User: The target is the small subunit of exodeoxyribonuclease 7 from Desulfovibrionaceae: MTQATPRDTFEARATRLKEVVAALEKPDVPLEEAVALYKEGLTLARDCRQRLEQARHEVELLTREGQPEAAQ

The starting antibody Fv is: VH: QVQLVQSGAEVKKPGASVKVSCKASGYTFIRDVINWVRQATGQGLEWMGGMVPVVQMAGYAQKFQGRVTMTTNTAISTAYMELSSLRSEDTAVYYCVRAKIDFFIPFAGYLHGPWGQGTLVTVSS VL: QSVLTQPPSASGTPGQRVTISCSGSSSNIGRYDVSWYQQLPGTAPKLLIYSNNKRPSGVPDRFSGSKSGTSASLAIGGLQSEDEADYYCAAADGSDTDAGVFGGGTRLTVL

Structure prediction before any mutation:
């Protein structure tokens, strides 16, 4: 049984962010939908940034070396 | 097809304010990210800030924080940049430009265009 | 006072390859993608390269970009007289709340 890891949920959020961007770039998106998509995008990006910063900080504390560069 | 057409040149005295308009043609304005970039004569490009009309959010370079306001009137597909407390070093051509949507840098995605034609603002006594 | 450092000028003859450098820091190029803009005399800039090395439609493949560490480079192969322009690099900068920053620009002369 595989438990979801921070990276698994991060990839799901990153995939959804790509979908949100693509949806917003389509012509003729209704205003209400565009507002909702934009708010979703900002929320997802904030959550992804927070998780990346936590993971980077924890690796730096454990290794004393530079941590792997965050994917962005 | 999308065009950005800016208001005409302005001459201002030090201490005044200027408001430059940028009218988008077509349906896509509400979903654009609009950036403002200026260029003094013979100088390089300088990012001032960005505005997201669909959510009415703006972000500014720290250099301009407190002097610049970026707004929109979505009913007429028009963005505005107002710069106050003008000084001679604010003499520049001011451009509006569409920026790529990027939620990790929501006001400063790359400037894929189109660009407006530019608005010369001259600040002199 | 540019955040990203570019040489102020570059030159080449038709057919040659020219490289324009862009030096930044860990808060900008080290963290964020680089874009490049071409500004022909008397005109607004236009996008030349995005995402470090990608060309938008309509930009010839003789324009290429690369990034290594905190530096980026624009290469122009098969130099043509119409390439005479100013070239700017750009990136976001985390030290200024992810604001955009530009290089000081490089004036390319085609001899």
């Amino acid at each position: 049984m595989t438990q979801a890891t921070p990276r698994d949920t991060f990839e799901a959020r990153a995939t959804r962010l790509k979908e949100v961007v693509a949806a917003l770039e389509k012509p003729d998106v209704p205003l209400e939908e565009a507002v909702a998509l934009y708010k979703e995008g900002l929320t997802l990006a904030r959550d992804c940034r927070q998780r990346l910063e936590q993971a980077r900080h924890e690796v730096e504390l454990l290794t004393r070396e530079g941590q792997p560069e965050a994917a962005q | 097809q999308v065009q950005l057409v800016q208001s005409g040149a302005e001459v201002k005295k030090p201490g005044a304010s200027v408001k430059v308009s940028c009218k988008a043609s077509g349906y896509t304005f509400i979903r654009d990210v609009i950036n403002w970039v200026r260029q003094a004569t013979g100088q390089g490009l300088e990012w001032m800030g960005g505005m997201v009309p669909v959510v009415q959010m703006a972000g500014y370079a720290q250099k301009f924080q407190g002097r610049v306001t970026m707004t929109t009137n979505t009913a007429i597909s028009t963005a505005y940049m107002e710069l106050s407390s003008l000084r001679s070093e604010d003499t520049a051509v001011y451009y509006c430009v569409r920026a790529k949507i990027d939620f990790f840098i929501p006001f400063a995605g790359y400037l894929h265009g189109p660009w407006g034609q530019g608005t010369l603002v001259t600040v002199s006594s | 006072q540019s955040v990203l450092t570019q040489p102020p000028s570059a030159s080449g003859t038709p057919g040659q390859r020219v490289t324009i450098s862009c030096s930044g820091s860990s808060s900008n190029i080290g963290r964020y993608d680089v874009s490049w803009y071409q500004q022909l005399p008397g005109t607004a800039p236009k996008l030349l390269i995005y995402s470090n090395n990608k060309r938008p439609s309509g930009v010839p493949d003789r324009f290429s970009g690369s990034k290594s560490g905190t530096s980026a480079s624009l290469a122009i192969g098969g130099l043509q007289s119409e390439d005479e322009a100013d070239y700017y690099c750009a990136a976001a900068d985390g030290s200024d709340t992810d604001a955009g920053v530009f290089g000081g620009g490089t004036r390319l002369t085609v001899l």

How does it sit?

Reply: It lies against a largely helical, hydrophobic surface. Heavy CDR-H3 covers the target from Leu17 to Arg49, CDR-H2 meets Ala34, Val35 and Tyr38, and CDR-H1 reaches Val29 and Leu31. Heavy Lys100 and light Asp98 form salt bridges with target Glu25 and Arg49.

All structures and outcomes here are computed predictions, with no binding measured. Numbering is sequential along each chain, and residues not marked heavy or light are the target's.

User: What happens with heavy phenylalanine 103 to valine and heavy phenylalanine 104 to isoleucine?

Reply: The first ring touches Leu17, Val20, Val21, Leu24, Tyr38, Gly41 and Leu42; the second, Leu17, Ala45 and Cys48. Predicted binding is far weaker, with no reliable pose. Smaller, branched side chains probably underfill this surface.

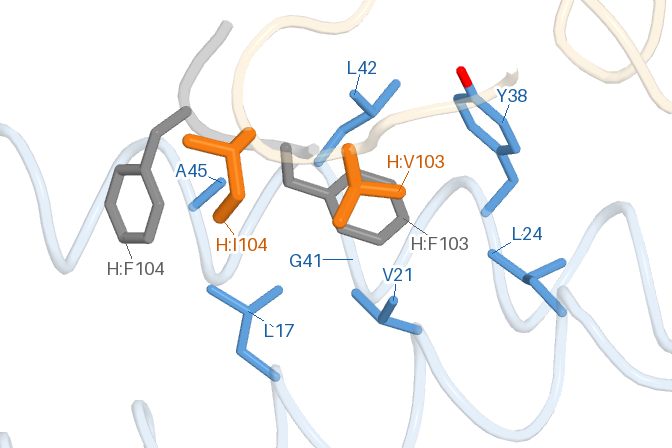
Heavy Phe103 to Val and Phe104 to Ile near Leu17 and Tyr38, with old side chains gray, new ones orange and target residues blue. In every panel, a dashed line is a polar contact in that particular model; the description keeps to bonds found in a majority of the models.

User: Heavy arginine 31 to leucine, valine 54 to leucine and valine 55 to isoleucine?

Reply: Heavy Arg31 hydrogen-bonds to Val29's backbone and touches Ala34. Both valines contact Tyr38, heavy Val54 also reaching Ala34 and Val35. The variant is inferior by the score. The CDR-H2 contacts persist, but heavy Leu31 only grazes Ala34, and heavy Ile101 leaves Leu24. The lost hydrogen bond may contribute.

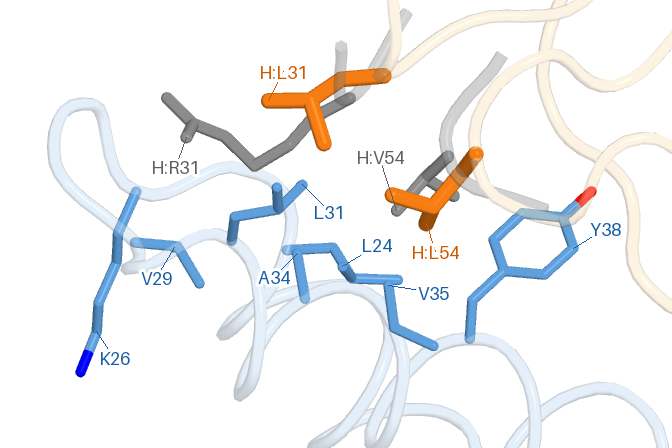
Heavy Val54 to Leu and Arg31 to Leu near Val29, Ala34 and Tyr38.

User: Heavy valine 54 to leucine alone?

Reply: From valine's spot against Ala34, Val35 and Tyr38, this swap is predicted to be tolerated, scoring about level. Leucine keeps those partners, though heavy Ile30 leaves Leu31 and heavy Ile101 leaves Leu24. The previous loss therefore probably involves the other swaps. The start remains the incumbent.

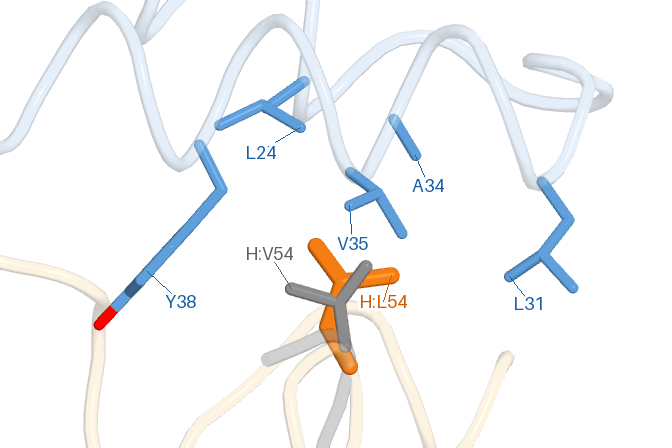
Heavy Val54 to Leu beside Ala34, Val35 and Tyr38.

User: Heavy isoleucine 30 to valine with phenylalanine 103 to leucine?

Reply: Heavy Ile30 rests on Leu31, and heavy Phe103 spans the patch from Leu17 to Leu42. Predicted binding is weaker, and the placement is uncertain. Leucine may cover too little of the ring's patch, though neither swap is isolated.

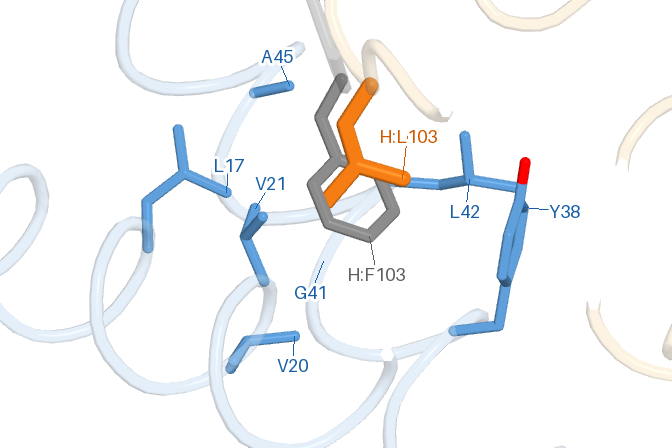
Heavy Phe103 to Leu near Leu17, Val21 and Tyr38.

User: Heavy valine 33 to isoleucine, heavy valine 54 to isoleucine and light aspartate 98 to alanine?

Reply: Heavy Val33 brushes Tyr38, heavy Val54 meets Ala34, Val35 and Tyr38, and light Asp98 pairs with Arg49. The combination is predicted to be damaging. No dependable pose emerges; removing the salt bridge is one possible cause.

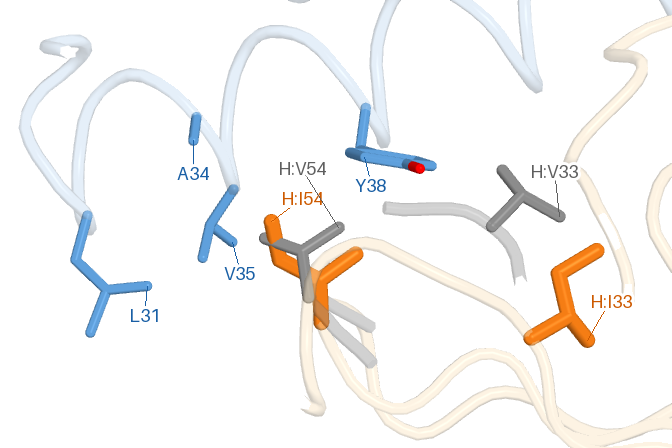
Heavy Val54 to Ile and Val33 to Ile near Val35 and Tyr38.

User: Heavy isoleucine 101 to threonine and phenylalanine 104 to tryptophan?

Reply: Heavy Ile101 touches Leu24, while heavy Phe104 lies against Leu17, Ala45 and Cys48. By the score this variant is far inferior, and its pose is unresolved. Threonine offers less hydrophobic surface, and tryptophan may be too large.

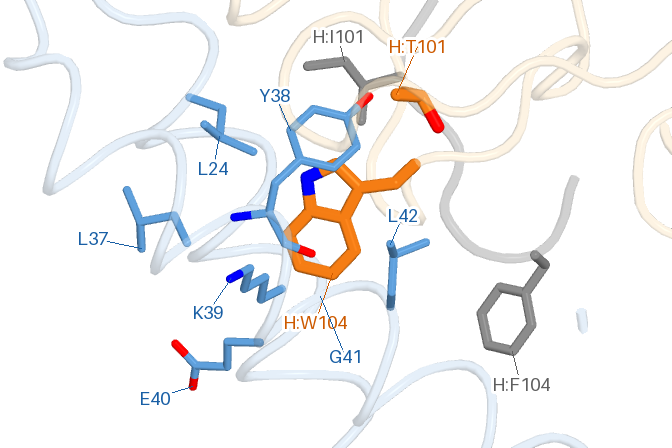
Heavy Phe104 to Trp and Ile101 to Thr, overlaid on the earlier pose near Leu24, Tyr38 and Leu42.

User: Heavy aspartate 32 to tyrosine, heavy valine 54 to leucine and light alanine 92 to valine?

Reply: Only heavy Val54 has steady partners: Ala34, Val35 and Tyr38. Predicted binding is stronger, making this the incumbent. Leucine keeps those contacts, and the other new residues make no lasting ones. Light Tyr32 gains a hydrogen bond to Arg49, while heavy Ile30, Lys100 and Ile101 lose their hold on Leu31, Glu25 and Leu24. Since leucine alone is neutral, the other swaps may help indirectly by shaping the loops.

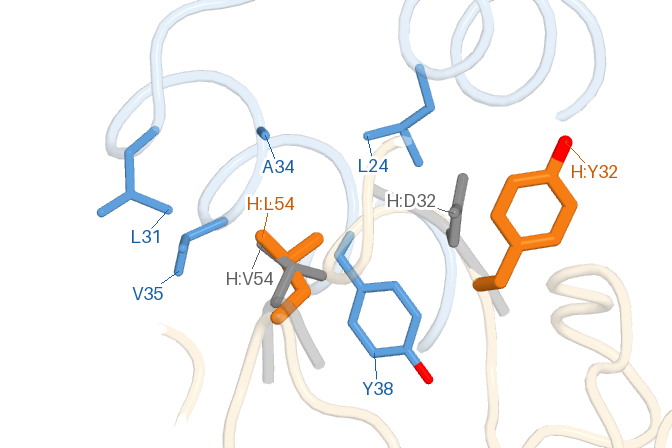
Heavy Val54 to Leu and Asp32 to Tyr near Leu24, Ala34 and Tyr38.

User: Heavy isoleucine 30 to valine, valine 52 to alanine and proline 106 to aspartate?

Reply: These respectively skim Leu31, contact Tyr38 and rest on Leu42. The set is predicted to be severely damaging, leaving no trustworthy pose. Plausibly, alanine loses packing and aspartate puts charge against a hydrophobic side chain.

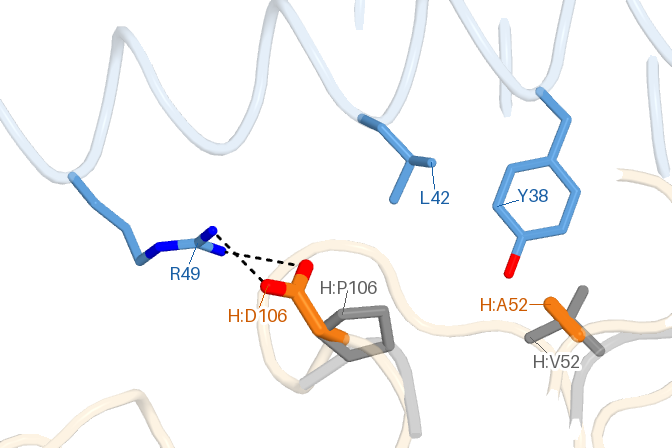
Heavy Pro106 to Asp and Val52 to Ala near Tyr38 and Leu42.

User: Heavy arginine 31 to tyrosine?

Reply: In the incumbent, arginine hydrogen-bonds to the backbones of Leu24 and Val29. Tyrosine is inferior by the score. It keeps the Val29 bond and touches Ala34, but lacks the Leu24 bond. A rigid ring may fit poorly here.

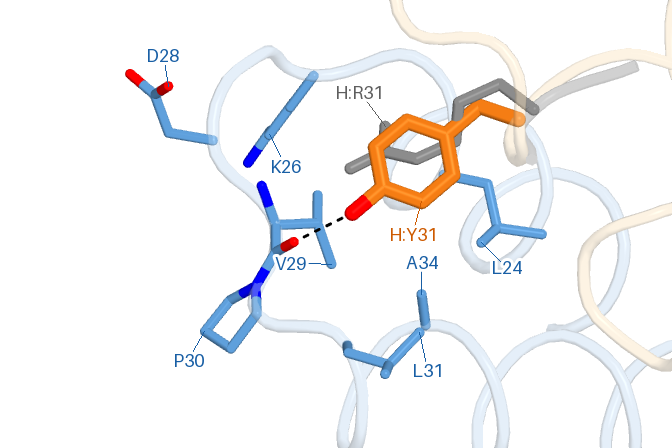
Heavy Arg31 to Tyr near Leu24, Val29 and Ala34.

User: Heavy phenylalanine 104 to arginine?

Reply: The ring sits against Leu17, Ala45 and Cys48, and without it predicted binding is weaker. Arginine makes a backbone hydrogen bond to Arg49 but loses that packing, which suggests the ring's hydrophobic fit matters.

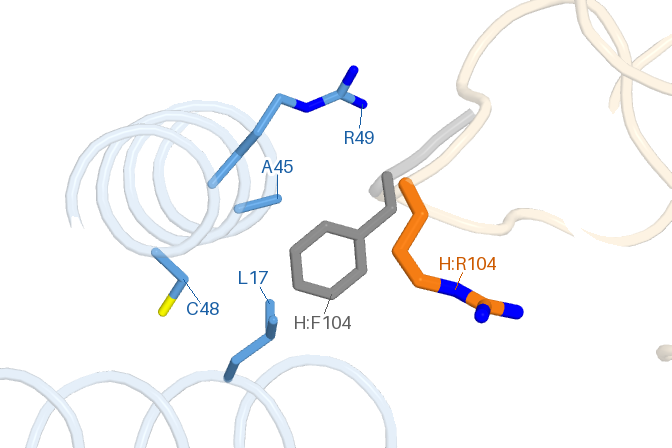
Heavy Phe104 to Arg near Leu17, Ala45, Cys48 and Arg49.

User: Heavy leucine 54 to isoleucine?

Reply: Leucine contacts Ala34, Val35 and Tyr38. The swap is predicted to be damaging. Isoleucine keeps those partners and heavy Val55 gains Lys39, but heavy Arg31 loses its Val29 bond. The different shape may nudge neighboring loops.

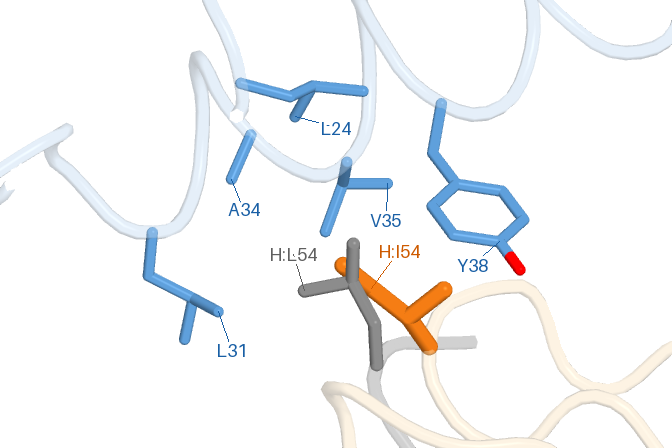
Heavy Leu54 to Ile beside Ala34, Val35 and Tyr38.

User: Light serine 26 to threonine?

Reply: This CDR-L1 serine has no lasting target contact. Predicted binding is essentially unchanged, and threonine likewise stays clear. The incumbent stands.

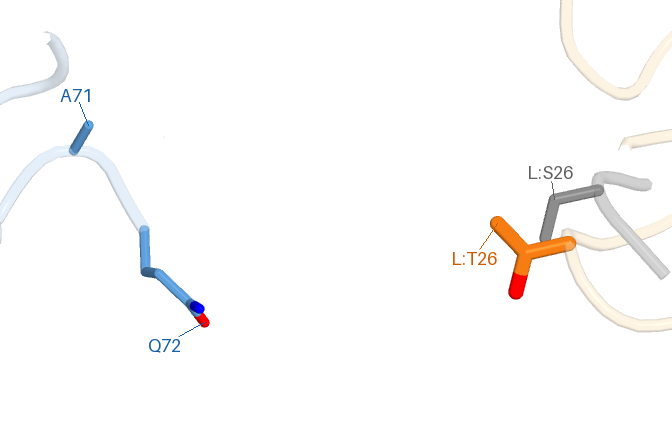
Light Ser26 to Thr with Ala71 and Gln72.

User: Heavy arginine 31 to glycine?

Reply: Arginine bonds to the Leu24 and Val29 backbones. Removing it is predicted to be advantageous, and the variant becomes the incumbent. Glycine only grazes Leu24 and Glu25, but heavy Tyr32 now lies against Glu25. Heavy Phe103 loses Leu24, heavy Pro106 loses Leu42, and light Tyr32 loses Arg49. Glycine's smallness or flexibility may let CDR-H1 settle better, outweighing arginine's bonds.

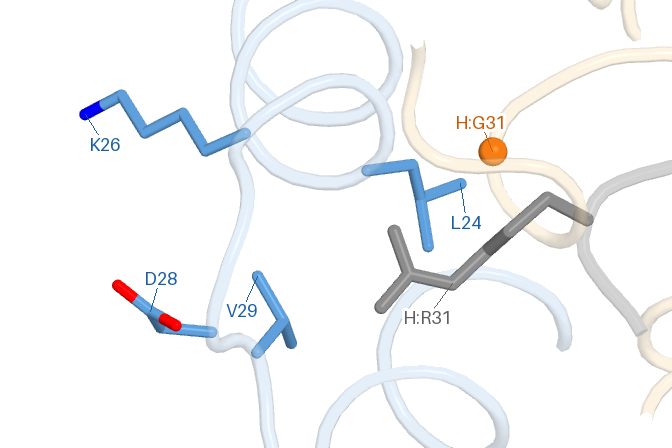
Heavy Arg31 to Gly near Leu24, Lys26 and Val29.

User: Light arginine 31 to lysine?

Reply: This arginine has no steady partner in the incumbent. The swap is predicted to be tolerated, with little change, and is not kept. Lysine preserves the charge and is equally unengaged.

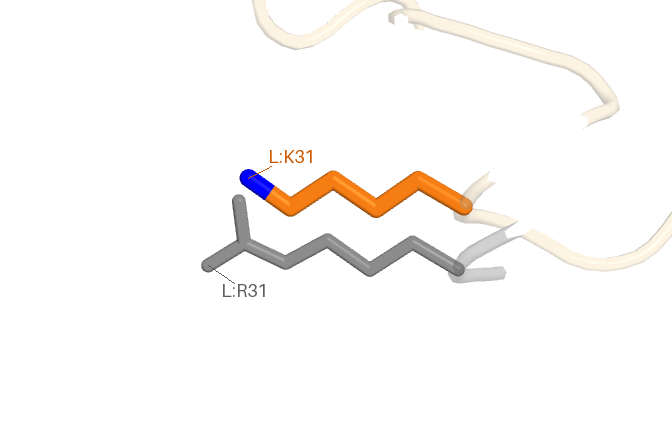
Light Arg31 to Lys, with no target residue close enough to draw.

User: Heavy tyrosine 110 to lysine and light glycine 100 to proline?

Reply: Neither of these CDR3 residues steadily touches the target. The variant is superior by the score and takes over as incumbent. The new residues also stay clear, yet heavy Lys100 regains its Glu25 salt bridge and heavy Pro106 returns to Leu42. An indirect effect on loop shape is plausible, but neither swap can be credited alone.

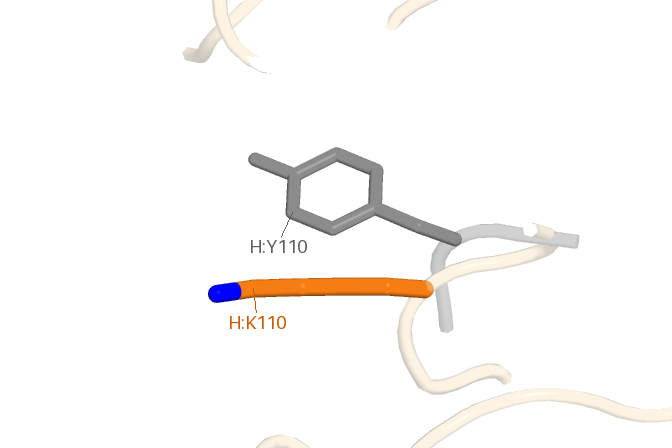
Heavy Tyr110 to Lys, with no target residue close enough to draw.

User: Heavy tyrosine 32 to phenylalanine and leucine 54 to arginine?

Reply: Heavy Tyr32 touches Glu25; heavy Leu54 covers Ala34, Val35 and Tyr38. Predicted binding is much weaker. Phenylalanine loses Glu25, and arginine abandons Val35 and Tyr38, bonding to the Leu24, Lys26 and Val29 backbones. Heavy Thr28 gives up its backbone bonds to Glu25 and Lys26 and touches Pro27 instead. The new contacts apparently cannot replace the old fit.

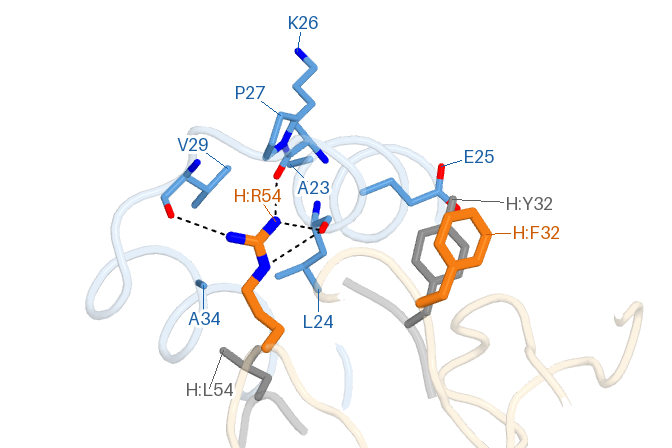
Heavy Leu54 to Arg and Tyr32 to Phe near Leu24, Glu25 and Val29.

User: Heavy glycine 31 to phenylalanine, tyrosine 32 to alanine and leucine 54 to valine?

Reply: These respectively graze Leu24 and Glu25, touch Glu25, and cover Ala34, Val35 and Tyr38. The score makes this variant far inferior. Valine keeps leucine's partners and phenylalanine reaches Leu24, Val29 and Ala34, but alanine loses Glu25 and heavy Thr28 detaches from Glu25 and Lys26. A displaced CDR-H1 seems the likeliest cause.

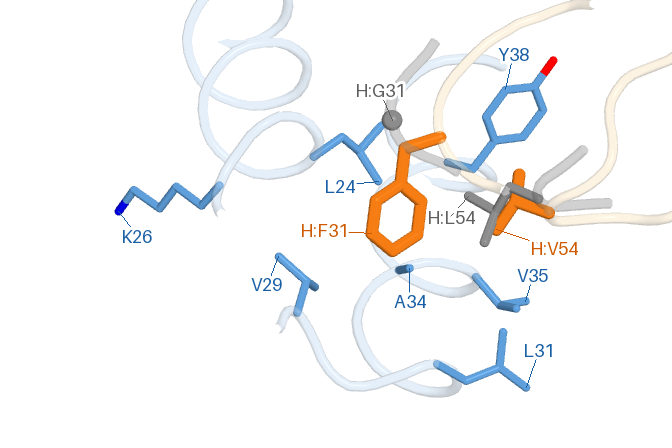
Heavy Leu54 to Val and Gly31 to Phe near Leu24, Ala34 and Tyr38.

User: Heavy isoleucine 101 to tryptophan, heavy phenylalanine 103 to arginine and light tyrosine 32 to glutamine?

Reply: Heavy Ile101 now touches Tyr38, heavy Phe103 fills its hydrophobic patch, and light Tyr32 has no steady partner. Together the swaps are predicted to be highly damaging, with no credible pose. Charge in that patch is a likely problem, though not isolated.

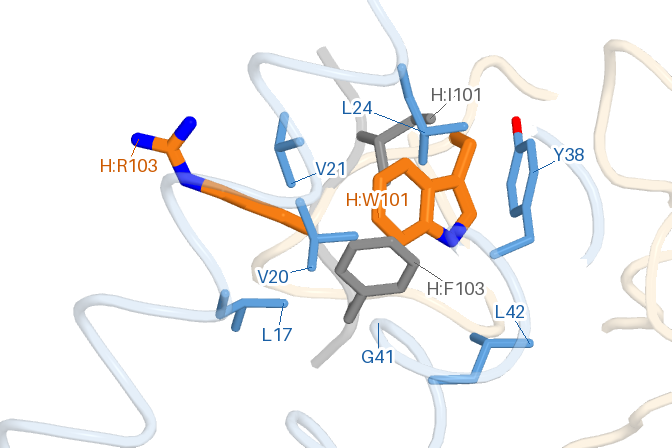
Heavy Phe103 to Arg and Ile101 to Trp near Val21, Tyr38 and Leu42.

User: Which design is best overall, and what does this target want?

Reply: The best carries heavy Gly31, Tyr32, Leu54 and Lys110 with light Val92 and Pro100. It is far superior to the start by the score, with a confidently predicted interface: VH: QVQLVQSGAEVKKPGASVKVSCKASGYTFIGYVINWVRQATGQGLEWMGGMVPLVQMAGYAQKFQGRVTMTTNTAISTAYMELSSLRSEDTAVYYCVRAKIDFFIPFAGKLHGPWGQGTLVTVSS VL: QSVLTQPPSASGTPGQRVTISCSGSSSNIGRYDVSWYQQLPGTAPKLLIYSNNKRPSGVPDRFSGSKSGTSASLAIGGLQSEDEADYYCAAVDGSDTDAPVFGGGTRLTVL

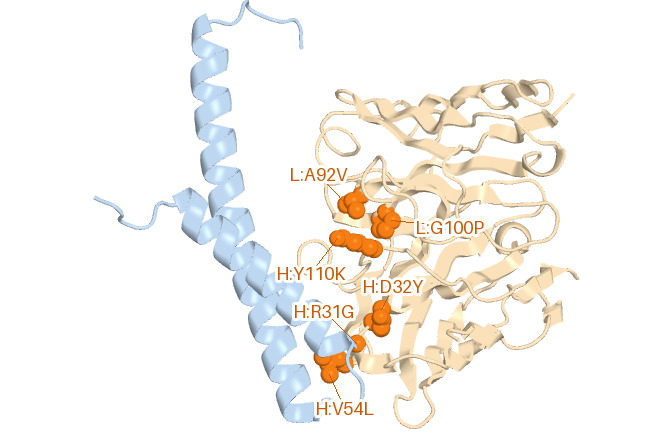
The final complex, target pale blue and binder pale orange, with changed side chains as orange spheres.

The predictions favor a hydrophobic center. Heavy Phe103 covers Leu17, Val20, Val21, Tyr38, Gly41 and Leu42, and heavy Phe104 covers Leu17, Ala45 and Cys48. Every variant replacing either ring scores lower, although only arginine at heavy 104 is tested alone. Around them, aliphatic heavy Val52, Leu54, Val55 and Ile101 enclose Tyr38, and heavy Pro106 meets Leu42. Heavy 54 accepts leucine or valine, while isoleucine fares worse than leucine.

At the rim, they favor glycine at heavy 31, heavy Tyr32 against Glu25, heavy Thr28 bonding to the Glu25 and Lys26 backbones, and positive heavy Lys100 paired with Glu25. They argue against rings at heavy 31, smaller replacements for the central phenylalanines, and charge on the hydrophobic face.